Interviewer: The target is a MerR family transcriptional regulator from Actinomycetes.

Target sequence: MRIGELAERTGVSVRSLRYYEQQGLLPADRTTGGHREYPERAVDRVIRIQELFAAGLSSKKIALMLPCMRDADGGPSEIATPRLVDDLTAERARIDRLIGDLVRSRDVLDEVIDAASGHR

Starting binder: DLLRKFRRLSPRLQRGVERAVSILERAFGPGSPTVEEYRRSFIRQASAAREEDGGGEATDASVAPMLLDQARNAADDEAAR

Structure prediction before any mutation:
Amino acid sequence: MRIGELAERTGVSVRSLRYYEQQGLLPADRTTGGHREYPERAVDRVIRIQELFAAGLSSKKIALMLPCMRDADGGPSEIATPRLVDDLTAERARIDRLIGDLVRSRDVLDEVIDAASGHR
Amino acid sequence: DLLRKFRRLSPRLQRGVERAVSILERAFGPGSPTVEEYRRSFIRQASAAREEDGGGEATDASVAPMLLDQARNAADDEAAR
């Protein structure tokens, strides 16, 4: 499919899809005329990329993860190296610490809001 | 004149630029020349995209995440040095 159809089917703009390709996240084949073409499985790949960006991951980190993720059609995916597993584990631990910090901040705000609003 | 370009951006893009700059300030320090170089680049990229696409919500929704990604990559690179 062409980039315009991929954008329509995923709800992701052509500008974003071009950015994904530039960052090495979205492979495309070239036609004889030099136009970009995408396989059917690209739809699920774009949705995954979008979800990972929404989770706050940078494109460099997403590029490390994608070879290890299963295709939508259930085809084989690349096996992660031990170094990649260690890197992803460290990133998960970092995100987990940030979540903990945000929960504590929210809990403090709840206490201040309760005191200020006269809930006592 | 860069300030004029920034003020002509939509509120969404203004917030996108500010959030991206905030990420860089945490990594490089407030007032860093590197942060100011990125700030200029972000404003120019956002302005150019609006001119190319004729403006609108779809353009802004595409550009703001791209600025954030560039900032996160640069911050990660600085932390690794």

Every structure and every effect on binding discussed here is a computed prediction, not a measurement.

The first step edits the binder's glutamate 52 to isoleucine and asparagine 73 to arginine. What happens?

Designer: The pair ranks far worse than the starting design, which stays as the baseline. There, Glu52 forms a salt bridge with the target's Arg15, while Asn73 hydrogen-bonds to target Ser58 and Ser59 and rests against Lys60. The variant has no reliable placement on the target. Losing a charge pair and bringing arginine near a lysine could both hurt, but their effects can't be separated.

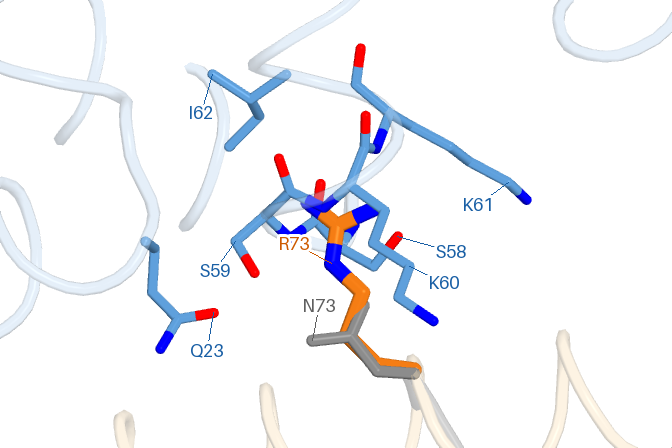
Asparagine 73 to arginine, overlaid on the earlier pose, with the old side chain gray, the new one orange and target residues, including Ser58, Ser59 and Lys60, blue. Dashes in these pictures mark polar contacts in a single prediction; the description keeps to bonds found in a majority of the models.

Interviewer: What about the binder's glutamine 70 to methionine?

Designer: That is predicted to improve binding, and it enters the baseline. Gln70, in helix 4, only grazes the target's Tyr19, whereas Met70 lies against it, as suits a flexible, nonpolar side chain beside an aromatic ring. The binder also shifts: its Asp53 trades a salt bridge with target Arg15 for contacts with Ser13 and Val14, and its Ala58 meets target Gly11. The gain may come from the closer contact, the shift or both.

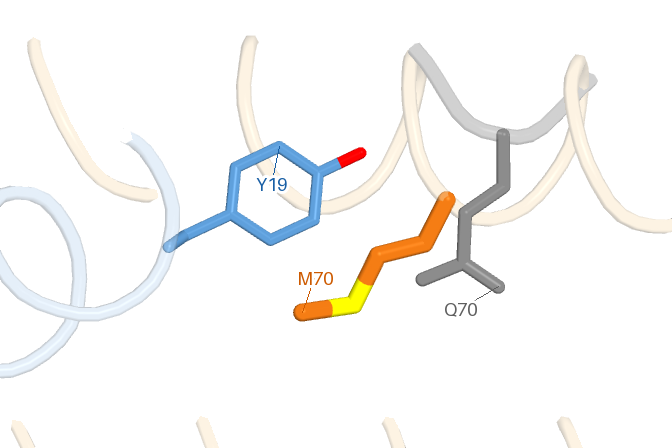
Glutamine 70 to methionine, beside the target's Tyr19.

Interviewer: And glutamine 45 to glutamate, with aspartate 69 to serine?

Designer: They come out far behind in the prediction. Glu45 gains a salt bridge to the target's Arg15. Ser69 keeps hydrogen bonds to target Tyr19 and the Ser59 backbone, but loses aspartate's bond to the Ser59 side chain and its packing against both residues. Serine may be too small here, though either edit could be responsible.

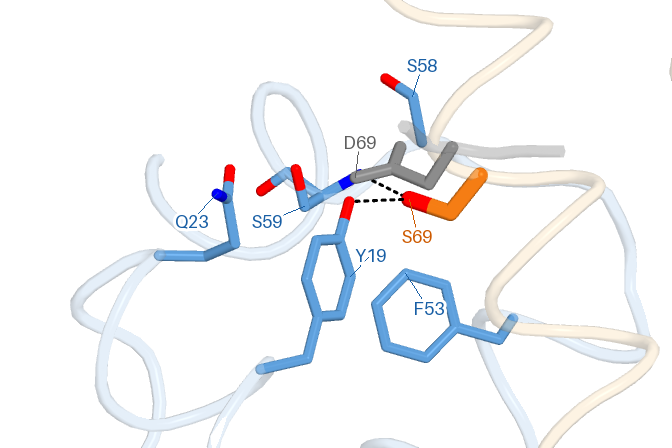
Aspartate 69 to serine, with target residues including Tyr19, Phe53 and Ser59.

Interviewer: How does asparagine 73 to phenylalanine fare?

Designer: It is predicted to bind far worse. In the current baseline, Asn73 hydrogen-bonds to the target's Tyr19, which a phenylalanine side chain cannot do. No dependable pose emerges, so I can only infer that this spot prefers something small and polar.

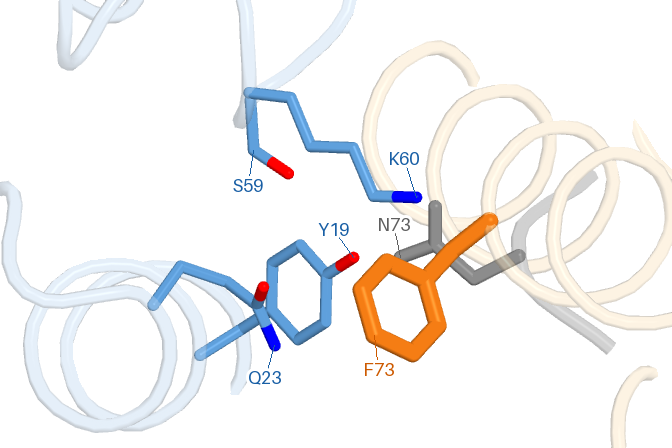
Asparagine 73 to phenylalanine, near the target's Tyr19, Gln23, Ser59 and Lys60.

Interviewer: The next step takes glutamate 52 to phenylalanine and methionine 70 to phenylalanine. What is the result?

Designer: That design ranks far worse, and its position on the target is uncertain. One edit removes the charge that pairs with the target's Arg15, and the other puts a rigid ring where a flexible chain met target Tyr19. Either could be costly.

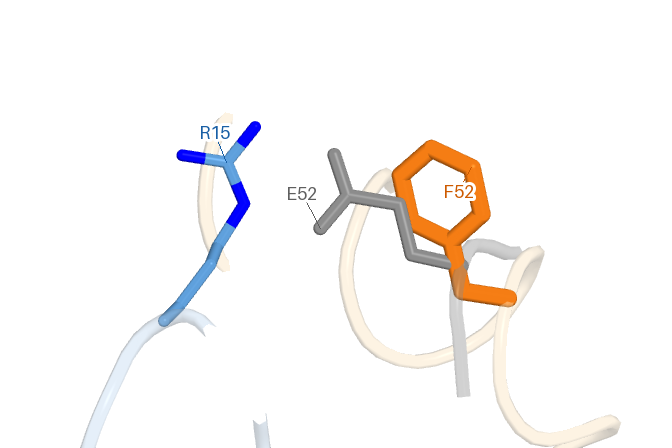
Glutamate 52 to phenylalanine, superimposed on the earlier pose beside the target's Arg15.

Interviewer: What about serine 62 to tyrosine, plus arginine 72 to methionine?

Designer: Together they are predicted to impair binding severely. Ser62 nestles against the target's Val12 and hydrogen-bonds to its Ser13 and Ser16, while Arg72 only skims the target loop from Gly56 to Ser58. Tyrosine may be too bulky for serine's place, but with paired edits and no trustworthy pose, that is conjecture.

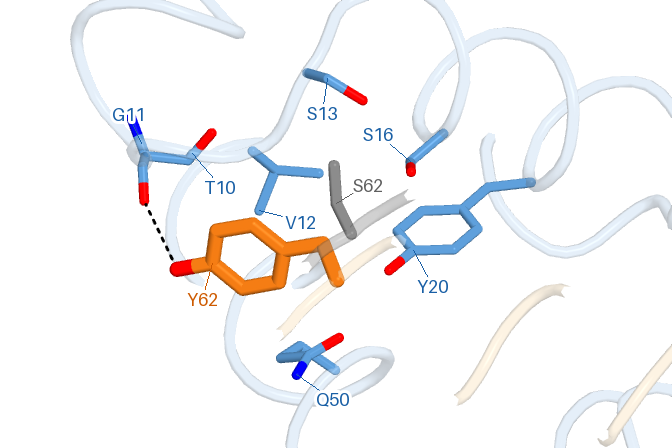
Serine 62 to tyrosine, among target residues including Val12, Ser13 and Ser16.

Interviewer: And proline 65 to tyrosine, with leucine 68 to isoleucine?

Designer: This pair comes out ahead in the prediction, and both edits join Met70 in the baseline. Pro65 hardly reaches the target's Phe53, but Tyr65 lies against its Gln50, Phe53 and Ala54. The binder's Thr59 also gains a backbone hydrogen bond with target Gly11, and its Asp53 a bond to target Ser13. An aromatic ring suits that largely nonpolar patch around Phe53, and replacing proline may steady helix 4. Position 68 makes no lasting target contact before or after, but an indirect contribution remains possible.

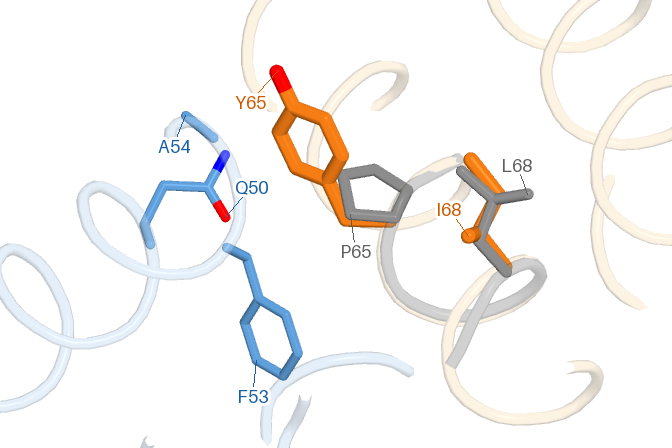
Proline 65 to tyrosine and leucine 68 to isoleucine, with the target's Gln50, Phe53 and Ala54.

Interviewer: What does aspartate 53 to phenylalanine do?

Designer: It ranks worse. Asp53, in helix 3, hydrogen-bonds to the target's Ser13 and the backbone of Val14. Phe53 gives up those bonds and leans on target Ala7, while the binder's Ala49 and Glu52 lose their packing against target Arg15. The new nonpolar contact apparently doesn't repay those losses.

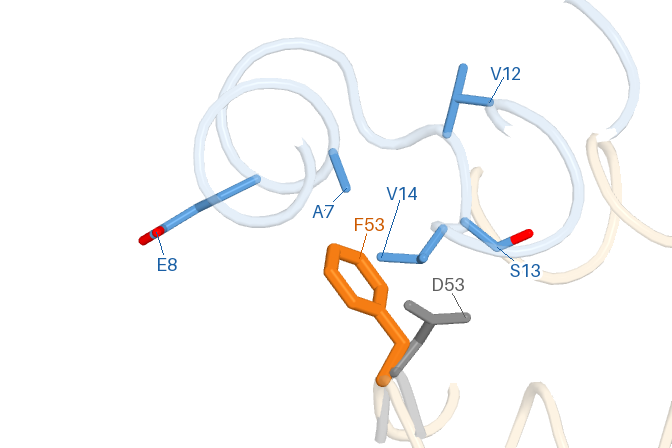
Aspartate 53 to phenylalanine, with target residues including Ala7, Ser13 and Val14.

Interviewer: How about valine 17 to isoleucine, with methionine 70 to glutamine?

Designer: Predicted binding is about the same, and the baseline stays. Binder position 17, in helix 2, has no persistent target contact either way. Gln70 now rests against the target's Tyr19 as methionine does, suggesting that this contact needn't come from methionine in the present design. The bond from binder Asp53 to target Ser13 disappears without evident cost.

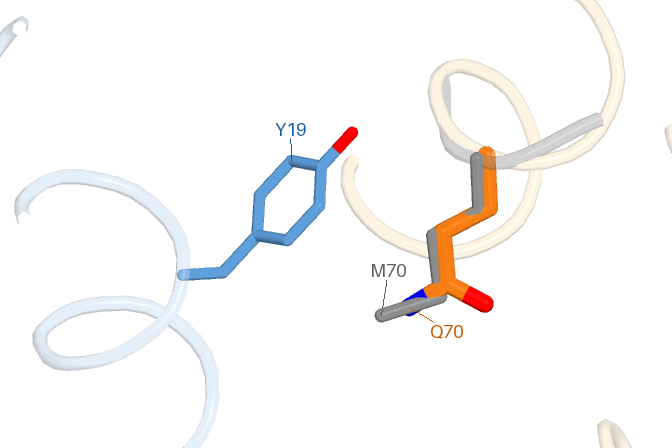
Methionine 70 to glutamine, next to the target's Tyr19.

Interviewer: What follows from threonine 59 to aspartate and serine 62 to aspartate?

Designer: The variant is predicted to bind far worse. Thr59 touches the target's Gly11 and Ser13 and shares a backbone hydrogen bond with Gly11, all of which Asp59 loses. Asp62 still bonds to target Ser13 and Ser16 but leaves Val12. Carboxylates may be hard to accommodate so close to this loop, though this step can't apportion the blame.

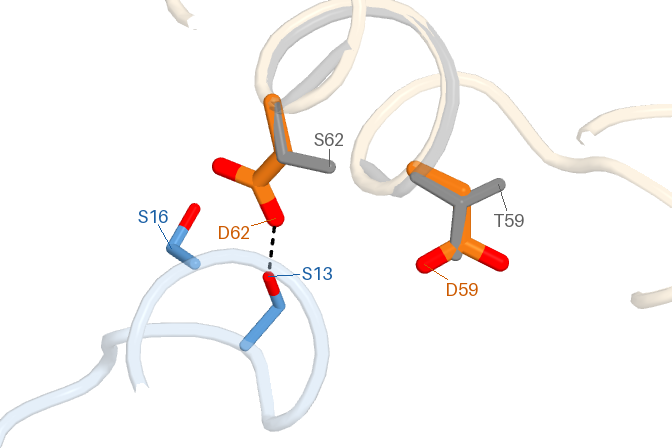
Serine 62 to aspartate and threonine 59 to aspartate near the target's Ser13 and Ser16, with the old binder overlaid on the new pose.

Interviewer: And aspartate 69 to glutamate?

Designer: It falls far behind in the prediction. Glu69 keeps the charge, the packing against the target's Tyr19, Phe53 and Ser59, and the hydrogen bonds to Ser59. Only the bond to Tyr19 goes. The longer chain probably positions its carboxylate less well, although the contacts only partly explain so large a drop.

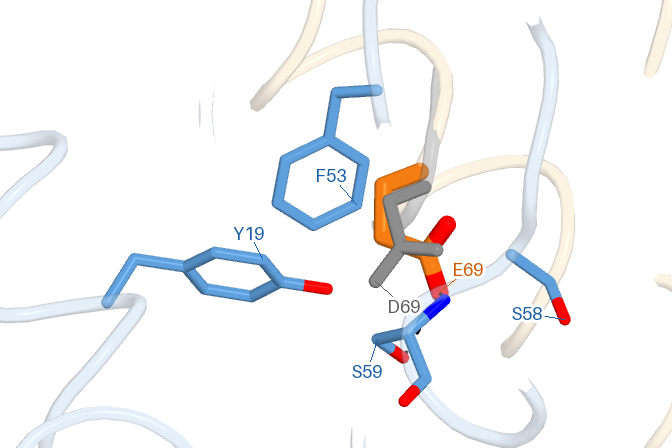
Aspartate 69 to glutamate, with the target's Tyr19, Phe53, Ser58 and Ser59.

Interviewer: What happens with glutamate 52 to leucine?

Designer: That edit is predicted to impair binding greatly, and no convincing pose remains. Glu52 both lies along the target's Arg15 and pairs with its charge. Leucine could offer packing but no salt bridge, so this single edit suggests that the negative charge matters.

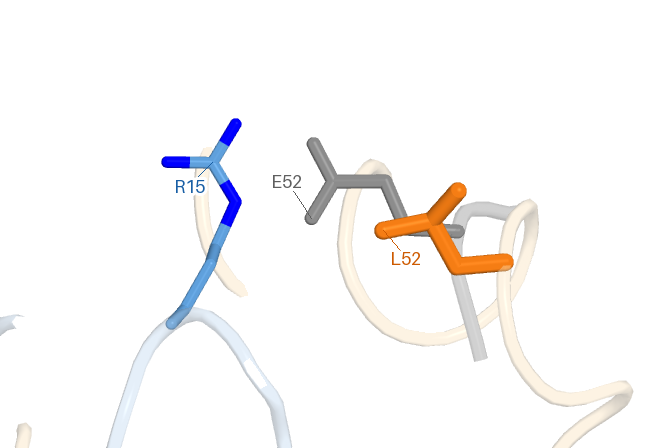
Glutamate 52 to leucine, placed on the earlier pose beside the target's Arg15.

Interviewer: How does arginine 72 to histidine compare?

Designer: It ranks about level and isn't kept. Arg72 hydrogen-bonds to the backbone of the target's Leu57, while the shorter histidine makes no consistent contact. That bond seems to contribute little.

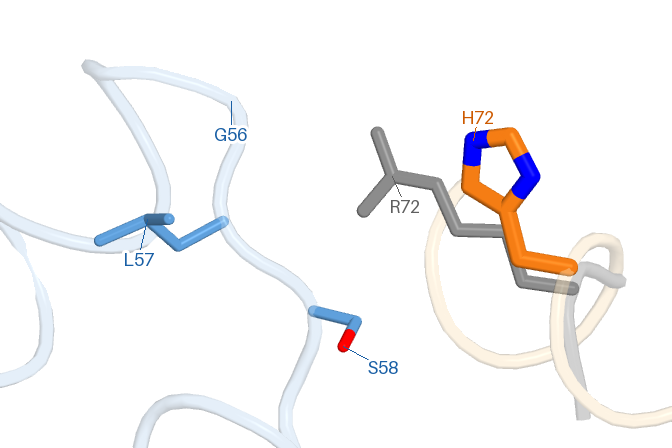
Arginine 72 to histidine, by the target's Gly56, Leu57 and Ser58.

Interviewer: And tyrosine 65 to phenylalanine, with aspartate 76 to glutamine?

Designer: They leave predicted binding essentially unchanged, so neither is carried forward. Phe65 covers the same target residues, Gln50, Phe53 and Ala54, which suggests that the ring matters more than the hydroxyl. Gln76 hydrogen-bonds to the target's Lys60, which Asp76 only brushes, yet the pair shows no net benefit.

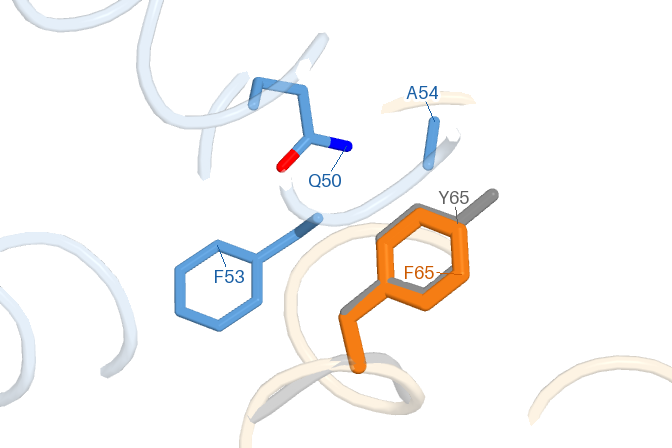
Tyrosine 65 to phenylalanine, with the target's Gln50, Phe53 and Ala54.

Interviewer: What about aspartate 69 to threonine?

Designer: It ranks far worse, and the binder can't be placed with confidence. Threonine is uncharged and branches close to the backbone, so it probably can't reproduce the hydrogen bonds with which aspartate spans the target's Tyr19 and Ser59.

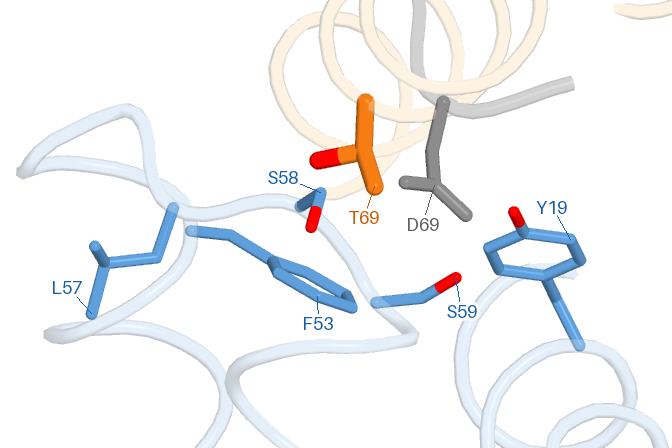
Aspartate 69 to threonine, among target residues including Tyr19, Phe53 and Ser59.

Interviewer: What does serine 62 to aspartate do by itself?

Designer: It is predicted to bind far worse. Asp62 retains serine's contacts and even adds a hydrogen bond to the target's Ser13, so its own contacts don't explain the result. Nearby, the binder's Ala58 loses its packing with target Gly11, Thr59 its backbone bond to that glycine, and Asp53 its bond to target Ser13. I infer that the larger, charged group disturbs the neighbouring fit.

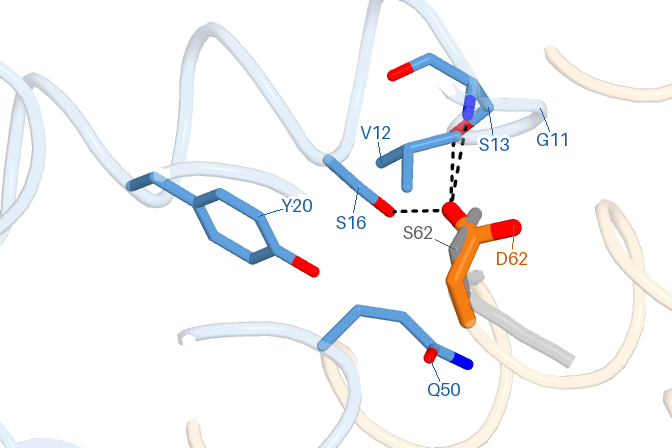
Serine 62 to aspartate, with target residues including Gly11, Val12, Ser13 and Ser16.

Interviewer: And methionine 66 to alanine?

Designer: The prediction puts it far behind the baseline. Met66 reaches from helix 4 to both Arg15 and Tyr19 on the target, while alanine touches only Tyr19. The bond from binder Asp53 to target Ser13 also goes. Methionine's long nonpolar chain probably fills space that a methyl group leaves empty.

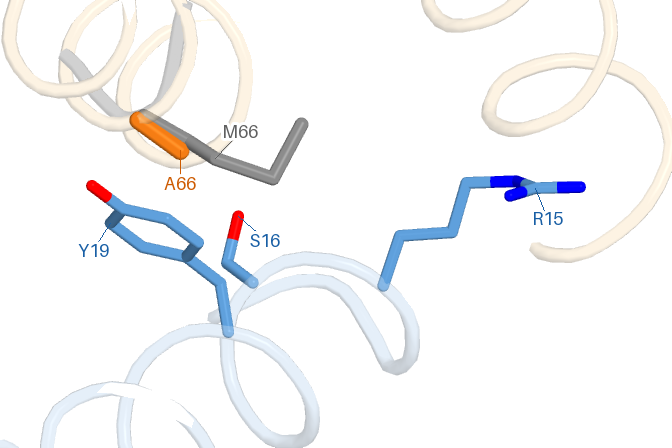
Methionine 66 to alanine, beside the target's Arg15, Ser16 and Tyr19.

Interviewer: How does alanine 58 to asparagine fare?

Designer: It ranks about the same, and alanine stays. Asn58 keeps the contact with the target's Gly11 and adds hydrogen bonds to target Gln50 and the backbone of Thr10 and Gly11. Polar groups give up bonds to water when they pair at an interface, which may cancel the gain here.

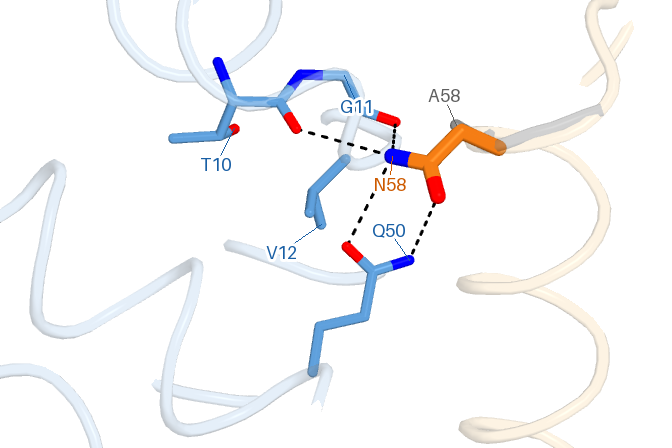
Alanine 58 to asparagine, with the target's Thr10, Gly11, Val12 and Gln50.

Interviewer: What about glutamate 52 to lysine?

Designer: Reversing that charge is predicted to impair binding sharply. The salt bridge and packing with the target's Arg15 vanish, and Lys52 makes only glancing contact with target Glu8. The binder shifts, its Asp53 coming away from target Ser13. Repulsion from Arg15 may add to the cost of losing the charge pair.

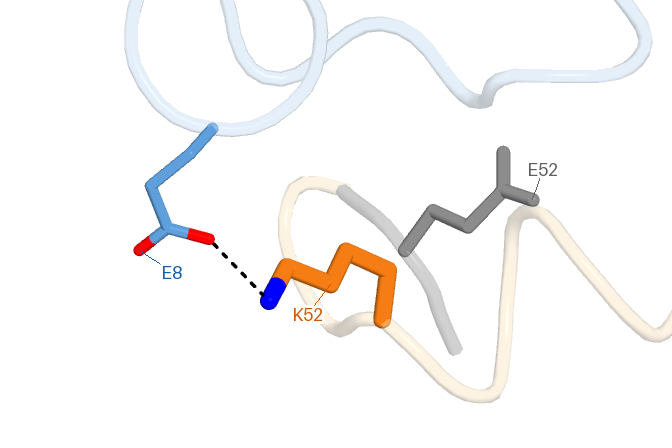
Glutamate 52 to lysine near the target's Glu8, with the old binder superimposed on the new pose.

Interviewer: Which design is best overall?

Designer: The baseline carrying glutamine 70 to methionine, proline 65 to tyrosine and leucine 68 to isoleucine. It ranks far better than the start, and its interface is predicted with confidence.

Final binder: DLLRKFRRLSPRLQRGVERAVSILERAFGPGSPTVEEYRRSFIRQASAAREEDGGGEATDASVAYMLIDMARNAADDEAAR

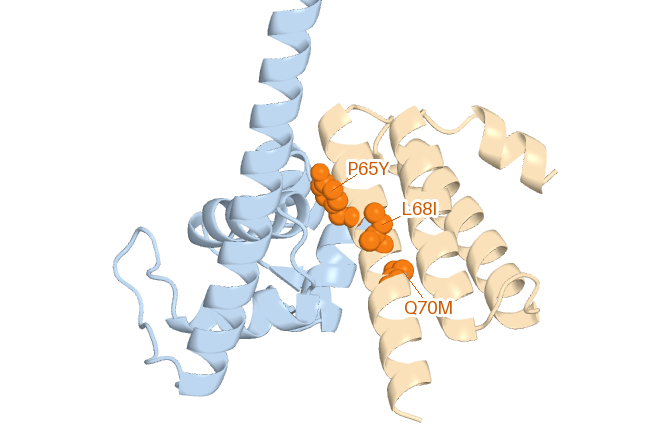
The whole final complex, with the target pale blue, the binder pale orange and the side chains that differ from the start as orange spheres.

Interviewer: So what does this target want from a binder?

Designer: On binder helix 3, the predictions favor glutamate at 52, paired with the target's Arg15, and aspartate at 53, bonding to target Ser13 and the Val14 backbone.

On helix 4, they favor a small serine at 62 against the target's Val12, Ser13 and Ser16, and a long nonpolar methionine at 66 across its Arg15 and Tyr19. At 69 they favor aspartate, linking target Tyr19 and Ser59, where even glutamate ranks far worse. The best-ranked designs also have an aromatic ring at 65 over the target's Gln50, Phe53 and Ala54, though that edit is never tested alone, and a side chain at 70 that lies against target Tyr19. Binder positions 58 and 72 look more tolerant, with hydrogen bonds gained or lost to little effect.

The predictions argue against removing or reversing the charge at 52, putting phenylalanine at 53 or 73, placing aspartate at 62, trimming 66 to alanine, or changing the length or charge of 69. Extra hydrogen bonds alone are a poor guide to predicted binding, so judge each edit also by whether the neighbouring contacts survive.